The target is a BetI-type transcriptional repressor C-terminal domain-containing protein from unclassified Chloroflexota.

Target sequence: MELLNSYLNGIDTGFNLMRQEKQDVPQVIIQMAALVGSLFQSADLHLPIFLEFWTQANHDPHIWEAAIAPYRRYQSYFAEMIQEGIDQGSLLPVDARLAGRVLVSLAMGMLMQSLFDPQVTDWQIEATQSMELLMKGIARRKE

Starting antibody Fv, with heavy (H:) and light (L:) chains each numbered sequentially: VH: EVKLLESGPGLVQPSQTLSLTCTVSGFPLADFGFSWVRQPPGKGLEWIAAIDEEGDKFYNSALKSRLSINRDTSKSQVFLKMNSLQTEDTAIYFCTRSLDPFHFSYWGPGTMVTVSS VL: DIQMTQSPPSLSASLGDKVTITCQASQDVIGDLAWYQQKPGKAPRQLIRYTTTLALGTPSRFSGSGSGRDFSFSISNVASEDIASYYCLQARSGATFGAGTKLEIK

A model of the two together, with the target as the first chain:
């Protein structure tokens, strides 16, 4: 639990440093994916503890609430960020709540693959490229 | 361009009913929640009422008996009614938009309502 | 109903100072606490949500912390544009603003 919170605090700190008043939202999301991807390569291998934590959460409602809160918080964070991009005209008018869920799902899926099959690719690069692919699908054209 | 604009009567008498309208543009009203927040002159902010994207309504418990919030998605308008006005209801009334419930990310400029005989 | 106790009601600071504002909720809000800035004559602006998360366009010199019922908001390197009133808001059960803190610059 405390090691998971340490990772999440590191992510939160990085995300806060990346936020500015006038931002190209697609590009900032790609930068955030690069930050998260760099954490895939951390020598601190805590996925087994994370998975064990979710197993424990299935049996204890207090643990369940603590486990689900970060997912809800990040989904909300990216939904608001996507909506900001839509409001500013840098993103197509997609469903922002759904997009936030998709972004978190993609990041979690990439994390899981990086732990099961770590040597098949450079997962930091793959995380960035996957987010670039997604942003290409919803970003408003610059030309 | 996202816009919210409050409109109302300006001056009303005690015991009358306040009717406020928030007109929005630049986005589909039905996709968001909306709240009314008021601020008496020289005082703090007070949340009054909300309506979410599903049409569910929420009210400040101290004021609930006097309040009604509604929306018309086809007109892009959100409405507030407040019965039995008193001088203490004198305030600037703000309309605000939320994607995440009760997180007020866009605000109108507010409209002043004075309750005086 | 959740009550919010915000302190202090006013602050006076010099440019470059660090200031801290606190809010206490009457019950656990599970981190769903936001901070708003209101400059004179203007509508409020959300600076922080979920205790620590900066809203879009919030300078990094603003920060939030806390858990359970006790929360803090800080401005490091206070600047003249920070002259404003600041409000906490719990968003866990309805919405409840704190009474506000007026920041003045010497």
């Amino acid at each position: 639990m405390e090691l998971l919170n340490s990772y999440l605090n590191g992510i939160d700190t990085g995300f806060n440093l990346m936020r500015q008043e006038k931002q190209d939202v697609p590009q900032v999301i790609i930068q955030m994916a690069a930050l998260v991807g760099s954490l895939f390569q951390s020598a601190d291998l805590h996925l087994p503890i994370f998975l064990e934590f979710w197993t424990q959460a299935n049996h204890d409602p207090h643990i369940w609430e603590a486990a689900i809160a970060p997912y809800r918080r990040y989904q909300s964070y990216f939904a608001e960020m996507i909506q900001e991009g839509i409001d500013q005209g840098s993103l197509l008018p997609v469903d922002a709540r759904l997009a936030g869920r998709v972004l978190v799902s993609l990041a979690m899926g990439m994390l899981m693959q990086s732990l099961f099959d770590p040597q098949v690719t450079d997962w930091q690069i793959e995380a960035t490229q996957s987010m670039e692919l997604l942003m290409k699908g919803i970003a408003r054209r610059k030309e | 361009e996202v816009k919210l604009l409050e409109s109302g009567p300006g001056l009303v008498q005690p015991s009358q009913t306040l009717s406020l309208t928030c007109t929005v543009s630049g986005f589909p009203l039905a996709d968001f929640g909306f709240s009314w927040v008021r601020q008496p002159p020289g005082k703090g902010l007070e949340w009054i009422a909300a309506i979410d994207e599903e049409g569910d309504k929420f009210y400040n418990s101290a004021l609930k008996s006097r309040l009604s919030i509604n929306r018309d998605t086809s007109k892009s308008q959100v409405f507030l009614k407040m019965n039995s006005l008193q001088t203490e209801d004198t305030a600037i009334y703000f309309c605000t938009r939320s994607l995440d419930p009760f997180h007020f990310s866009y605000w109108g400029p507010g409209t002043m309502v004075t309750v005086s005989s | 109903d959740i009550q919010m106790t915000q302190s202090p009601p006013s602050l006076s600071a010099s440019l470059g100072d660090k200031v801290t504002i606190t809010c206490q909720a009457s019950q656990d809000v599970i981190g769903d606490l936001a901070w708003y800035q209101q400059k004179p004559g203007k509508a409020p602006r959300q600076l922080i949500r979920y205790t620590t998360t900066l809203a879009l366009g919030t300078p990094s010199r603003f920060s939030g912390s806390g858990s359970g019922r006790d929360f803090s908001f800080s401005i490091s390197n206070v600047a003249s544009e920070d002259i404003a009133s600041y409000y906490c808001l719990q968003a866990r059960s309805g919405a409840t603003f704190g009474a506000g803190t007026k920041l003045e610059i010497k």

All structures and binding effects here are model predictions, and experiments might show something different.

What happens when R becomes N at position L:92, in CDR-L3? Predicted affinity stays about the same. The arginine only grazes target E65, and the asparagine finds no lasting partner, so there seems to be little to lose here. The starting design remains the baseline.

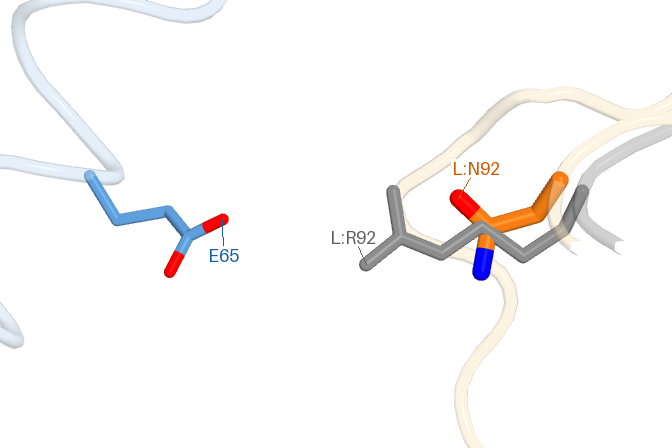
R to N at L:92, with the old side chain in gray, the new one in orange and target E65 in blue. Throughout, dashed lines are the polar contacts of just the one model drawn; the description keeps to bonds found in a majority of the models.

How does F to Y at position H:32, in CDR-H1, fare? It brings a large predicted loss, and phenylalanine stays. The original ring rests against target Q83. The added hydroxyl may be hard to fit or to bury, but the variant cannot be placed reliably on the target, so the cause is uncertain.

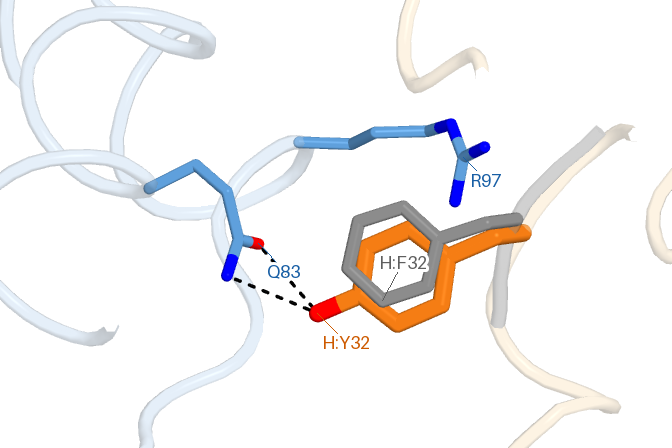
F to Y at H:32, beside target Q83 and R97.

Does S to G at position H:105, in CDR-H3, make a difference? Affinity is expected to hold steady, and the baseline stands. Serine makes only marginal contact with target E80 and glycine has no persistent contact, suggesting that this side chain contributes little in the starting design.

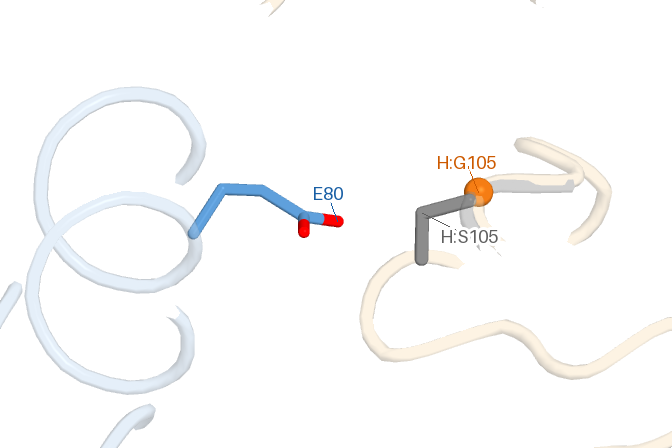
S to G at H:105, near target E80.

What follows from R to H at position H:97, at the base of CDR-H3? The substitution is expected to reduce affinity sharply and is dropped. Arginine forms a salt bridge with target D87. Histidine, shorter and mostly neutral, probably cannot replace it, although there is no dependable model of the bound variant.

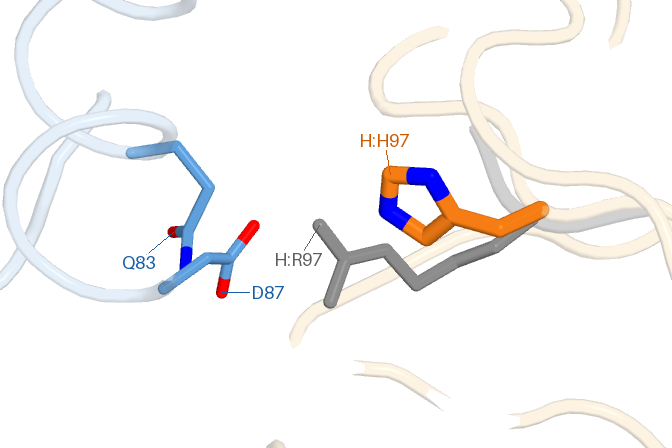
R to H at H:97, laid onto the baseline pose, with target Q83 and D87.

What does L to R at position L:56, in CDR-L2, do? It gives a predicted gain and becomes the baseline. Like leucine, arginine lies against target R19 and E84, but it adds a salt bridge to E84 and a hydrogen bond to the backbone of target E21. These apparently outweigh the cost of approaching the positive charge of R19.

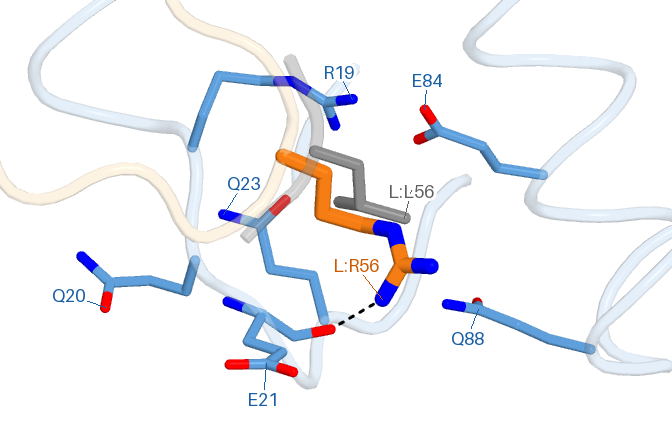
L to R at L:56, among target R19, E21, Q23 and E84.

How does E to Y at position H:53, in CDR-H2, compare? Predicted binding is essentially unchanged, so glutamate is retained. Glutamate both packs against target R97 and forms a salt bridge with it, while tyrosine keeps only the packing. An aromatic ring against arginine may make up for the missing charge pair.

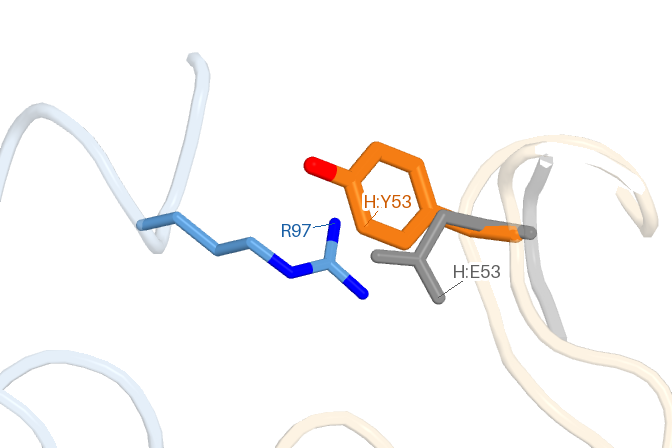
E to Y at H:53, next to target R97.

What if R becomes N at position L:56? The result is a predicted loss, and arginine stays. Asparagine still touches target R19 and E84 and hydrogen bonds to R19, but it gives up the E84 salt bridge and the bond to the target E21 backbone. The salt bridge from L:R49 to target E80 also disappears. Arginine's reach and charge may both matter.

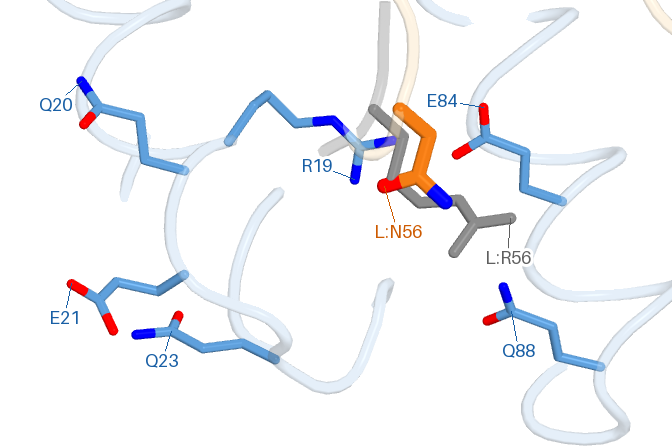
R to N at L:56, among target R19, E21, Q23 and E84.

What comes of L to V at position L:54, in CDR-L2? No appreciable change in affinity is expected, and valine is not carried forward. Both residues contact target N16 and hydrogen bond to it through their backbone, and valine also touches target R19. Further contacts appear nearby, including a salt bridge from L:R45 to target E21, so the contacts alone do not explain the level result.

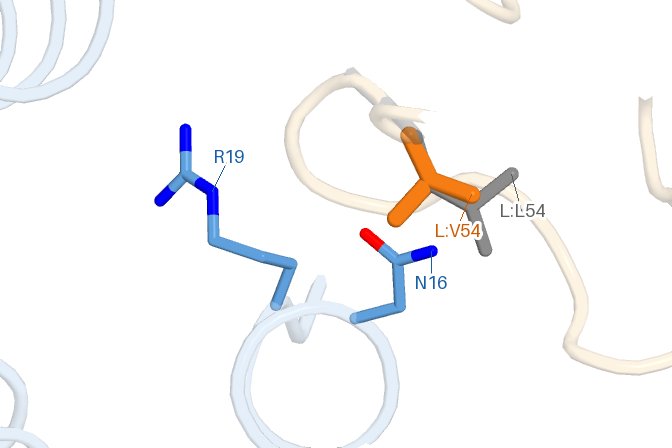
L to V at L:54, with target N16 and R19.

How does R to Q at position L:56 turn out? It is expected to reduce affinity, leaving the baseline in place. Glutamine hydrogen bonds to target R19 and E84 but lacks the salt bridge and the bond to target E21. Backbone hydrogen bonds also vanish from L:T52 and L:L54 to target N16, and from H:D100 to target E80. Neutral amides seem to be poor substitutes for arginine here.

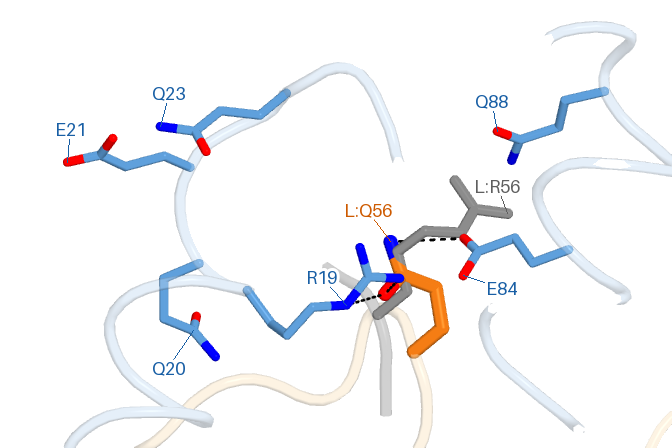
R to Q at L:56, among target R19, E21, Q23 and E84.

What is the effect of R to Q at position H:97? A large predicted loss rules this variant out. Glutamine can donate hydrogen bonds but has no charge to pair with target D87 as arginine does. That is a plausible cause, though the variant's binding arrangement is too uncertain to inspect.

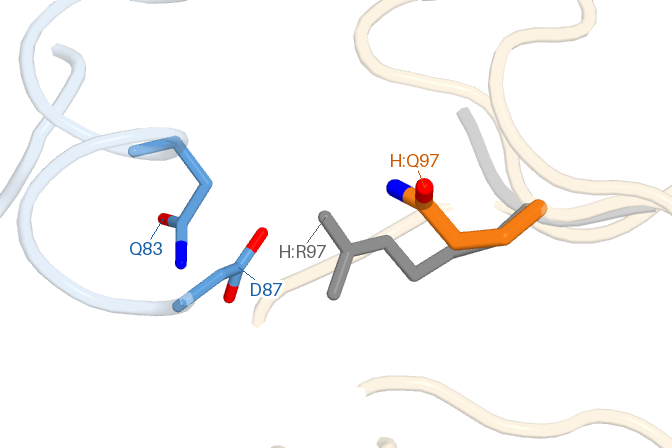
R to Q at H:97, laid onto the baseline pose, with target Q83 and D87.

And D to W at position H:31, in CDR-H1? This is a predicted loss, so aspartate remains. The backbone hydrogen bond to target R97 survives, and new packing appears between H:L99 and target A96 and between H:D100 and target S76. These contacts do not account for the loss. Perhaps a negative charge near target R97 is more useful than a bulky ring with no partner.

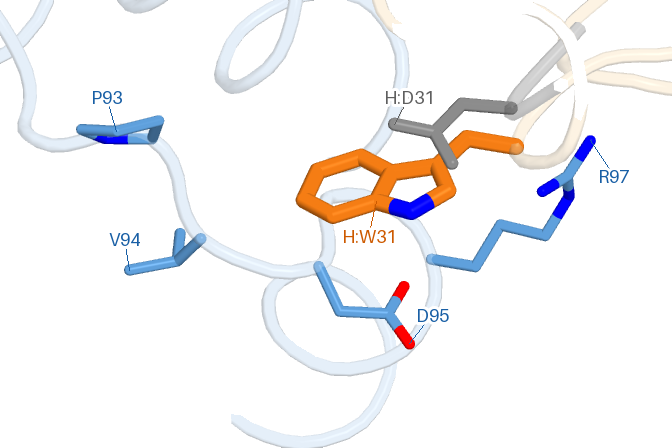
D to W at H:31, near target P93, V94, D95 and R97.

Does E to W at position H:53 alter binding? The prediction is much the same as for the baseline, which is kept. Tryptophan lies against target R97 without a salt bridge, just as tyrosine does. The charge pair therefore looks dispensable, at least when an aromatic side chain takes its place.

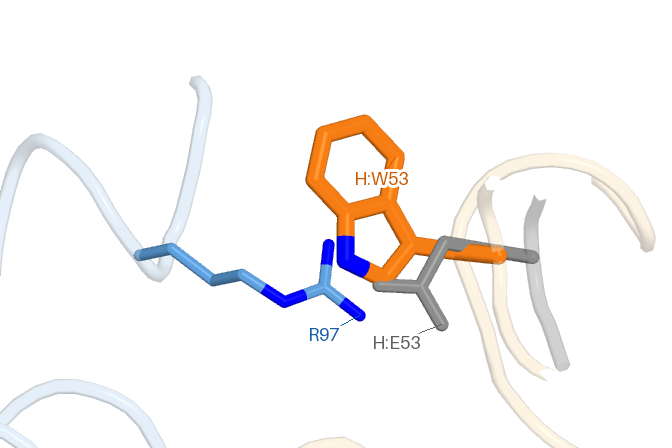
E to W at H:53, next to target R97.

What happens with L to V at position H:99, in CDR-H3? The predicted loss is large, and leucine stays. It nestles among target A79, E80, Q83 and R97, with its backbone hydrogen bonded to that arginine. Valine is shorter and branches closer to the backbone, so it may fill this space poorly. No trustworthy bound structure emerges for the variant.

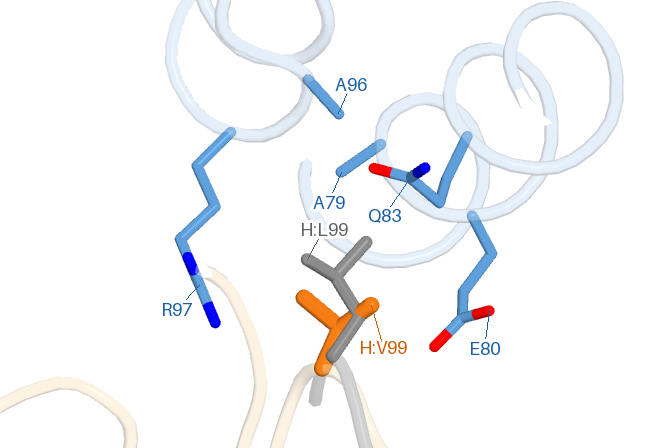
L to V at H:99, laid onto the baseline pose, with target A79, E80, Q83 and R97.

What about L to A at position H:99? This too is expected to reduce affinity greatly and is set aside. The variant's placement is again unresolved, but a methyl group could hardly span the surface that leucine covers. Together, the two substitutions suggest that this site needs size as well as hydrophobicity.

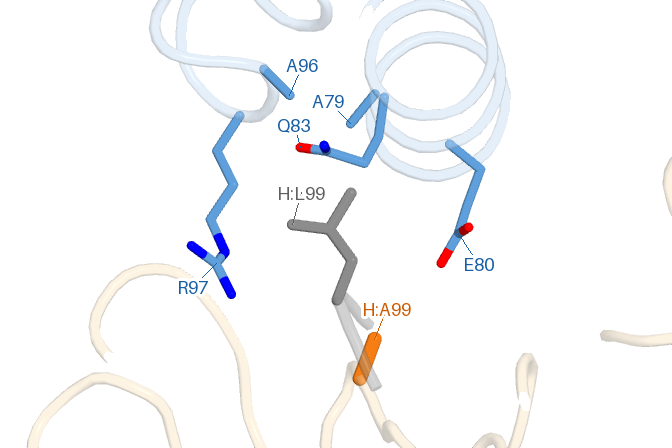
L to A at H:99, laid onto the baseline pose, with target A79, E80, Q83 and R97.

Where does T to M at position L:53, in CDR-L2, lead? It is expected to enhance affinity and joins L:R56 in the baseline. Threonine touches only target Y77, whereas methionine also reaches target R73 and Y74. A long, flexible, nonpolar side chain seems to suit this tyrosine patch, even though H:L99 loses its packing on target E80 and H:D100 its backbone hydrogen bond to that residue.

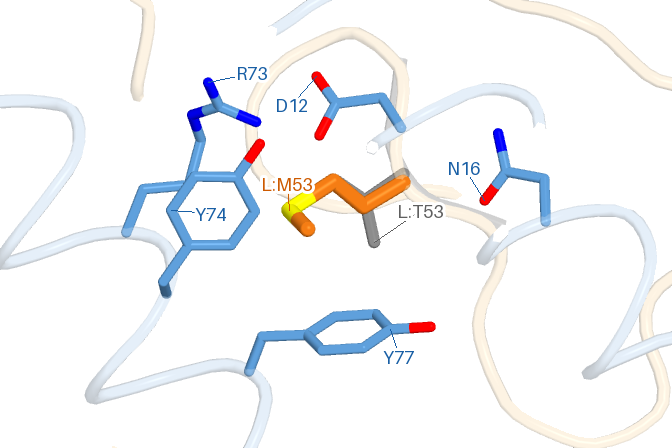
T to M at L:53, with target R73, Y74 and Y77.

How does the design respond to L to F at position L:54? It shows a predicted gain, and the variant becomes the baseline. Leucine contacts only target N16, while phenylalanine packs against N16 and R19, and its backbone hydrogen bonds extend to target R19 and Y77. A better-seated loop may offset what is lost: the H:D100 hydrogen bond to target S76, L:M53 packing on target R73, and the L:R56 salt bridge to target E84.

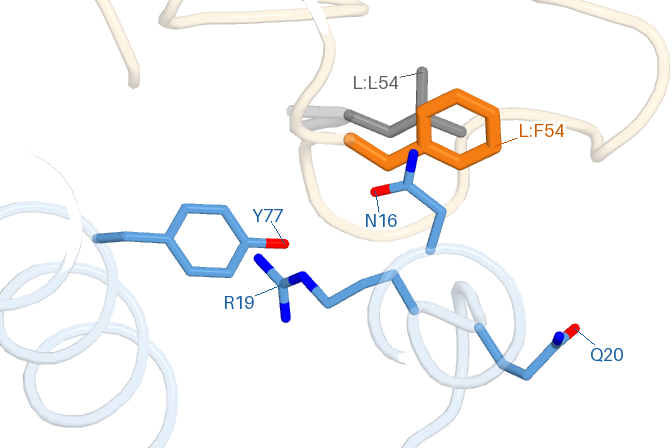
L to F at L:54, with target N16, R19, Q20 and Y77.

What does R to A at position H:97 bring? It is expected to reduce affinity and is not adopted. Alanine makes no stable contact, so the salt bridge to target D87 is gone. H:V2 also loses its contact with D87, and L:R49 its salt bridge to target E80, while H:D100 gains packing on target S76. All three replacements at H:97 point to the value of a long, positive side chain.

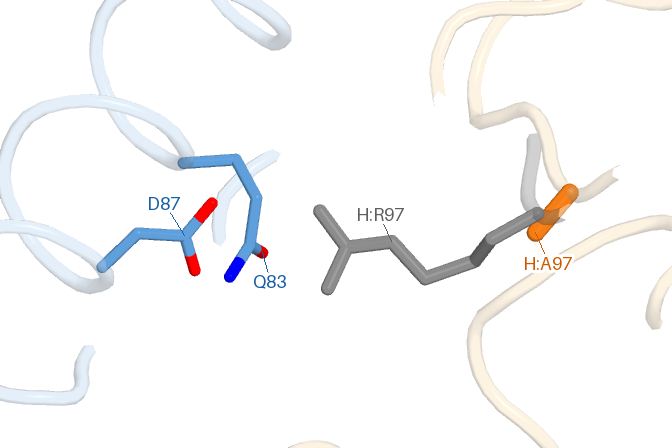
R to A at H:97, with target Q83 and D87.

The best design overall carries three CDR-L2 substitutions: T to M at position L:53, L to F at position L:54 and L to R at position L:56. Together they give a large predicted gain over the start, with a confidently modelled interface.

Final sequence: VH: EVKLLESGPGLVQPSQTLSLTCTVSGFPLADFGFSWVRQPPGKGLEWIAAIDEEGDKFYNSALKSRLSINRDTSKSQVFLKMNSLQTEDTAIYFCTRSLDPFHFSYWGPGTMVTVSS VL: DIQMTQSPPSLSASLGDKVTITCQASQDVIGDLAWYQQKPGKAPRQLIRYTTMFARGTPSRFSGSGSGRDFSFSISNVASEDIASYYCLQARSGATFGAGTKLEIK

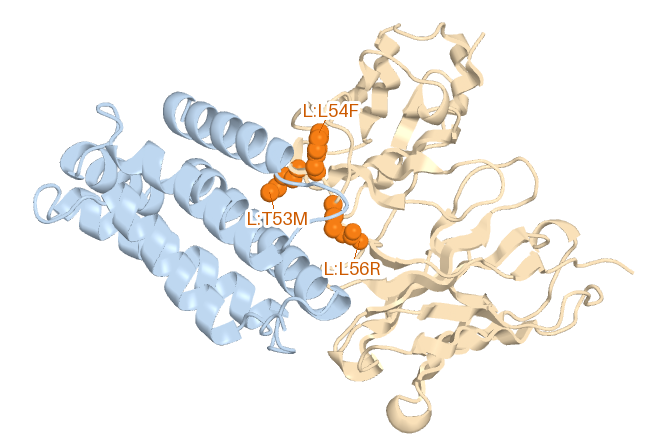
The final complex, with the target in pale blue, the binder in pale orange and the side chains that differ from the start as orange spheres.

Against this target, the predictions favor keeping three heavy-chain residues: arginine at H:97 to pair with target D87, leucine at H:99 to fit among target A79, Q83 and R97, and phenylalanine at H:32 against Q83. In the light chain, they favor a long nonpolar side chain at L:53 for target Y74 and Y77, an aromatic ring at L:54 for target N16 and R19, and arginine at L:56. In the final model, that arginine forms its salt bridge with target E21 while packing against target Q23 and E84.

The substitutions tried at H:53, H:105 and L:92 make little predicted difference. The changes to avoid, on these predictions, are removing the positive charge at H:97 or L:56, shortening H:L99, adding a hydroxyl to H:F32, and placing tryptophan at H:31.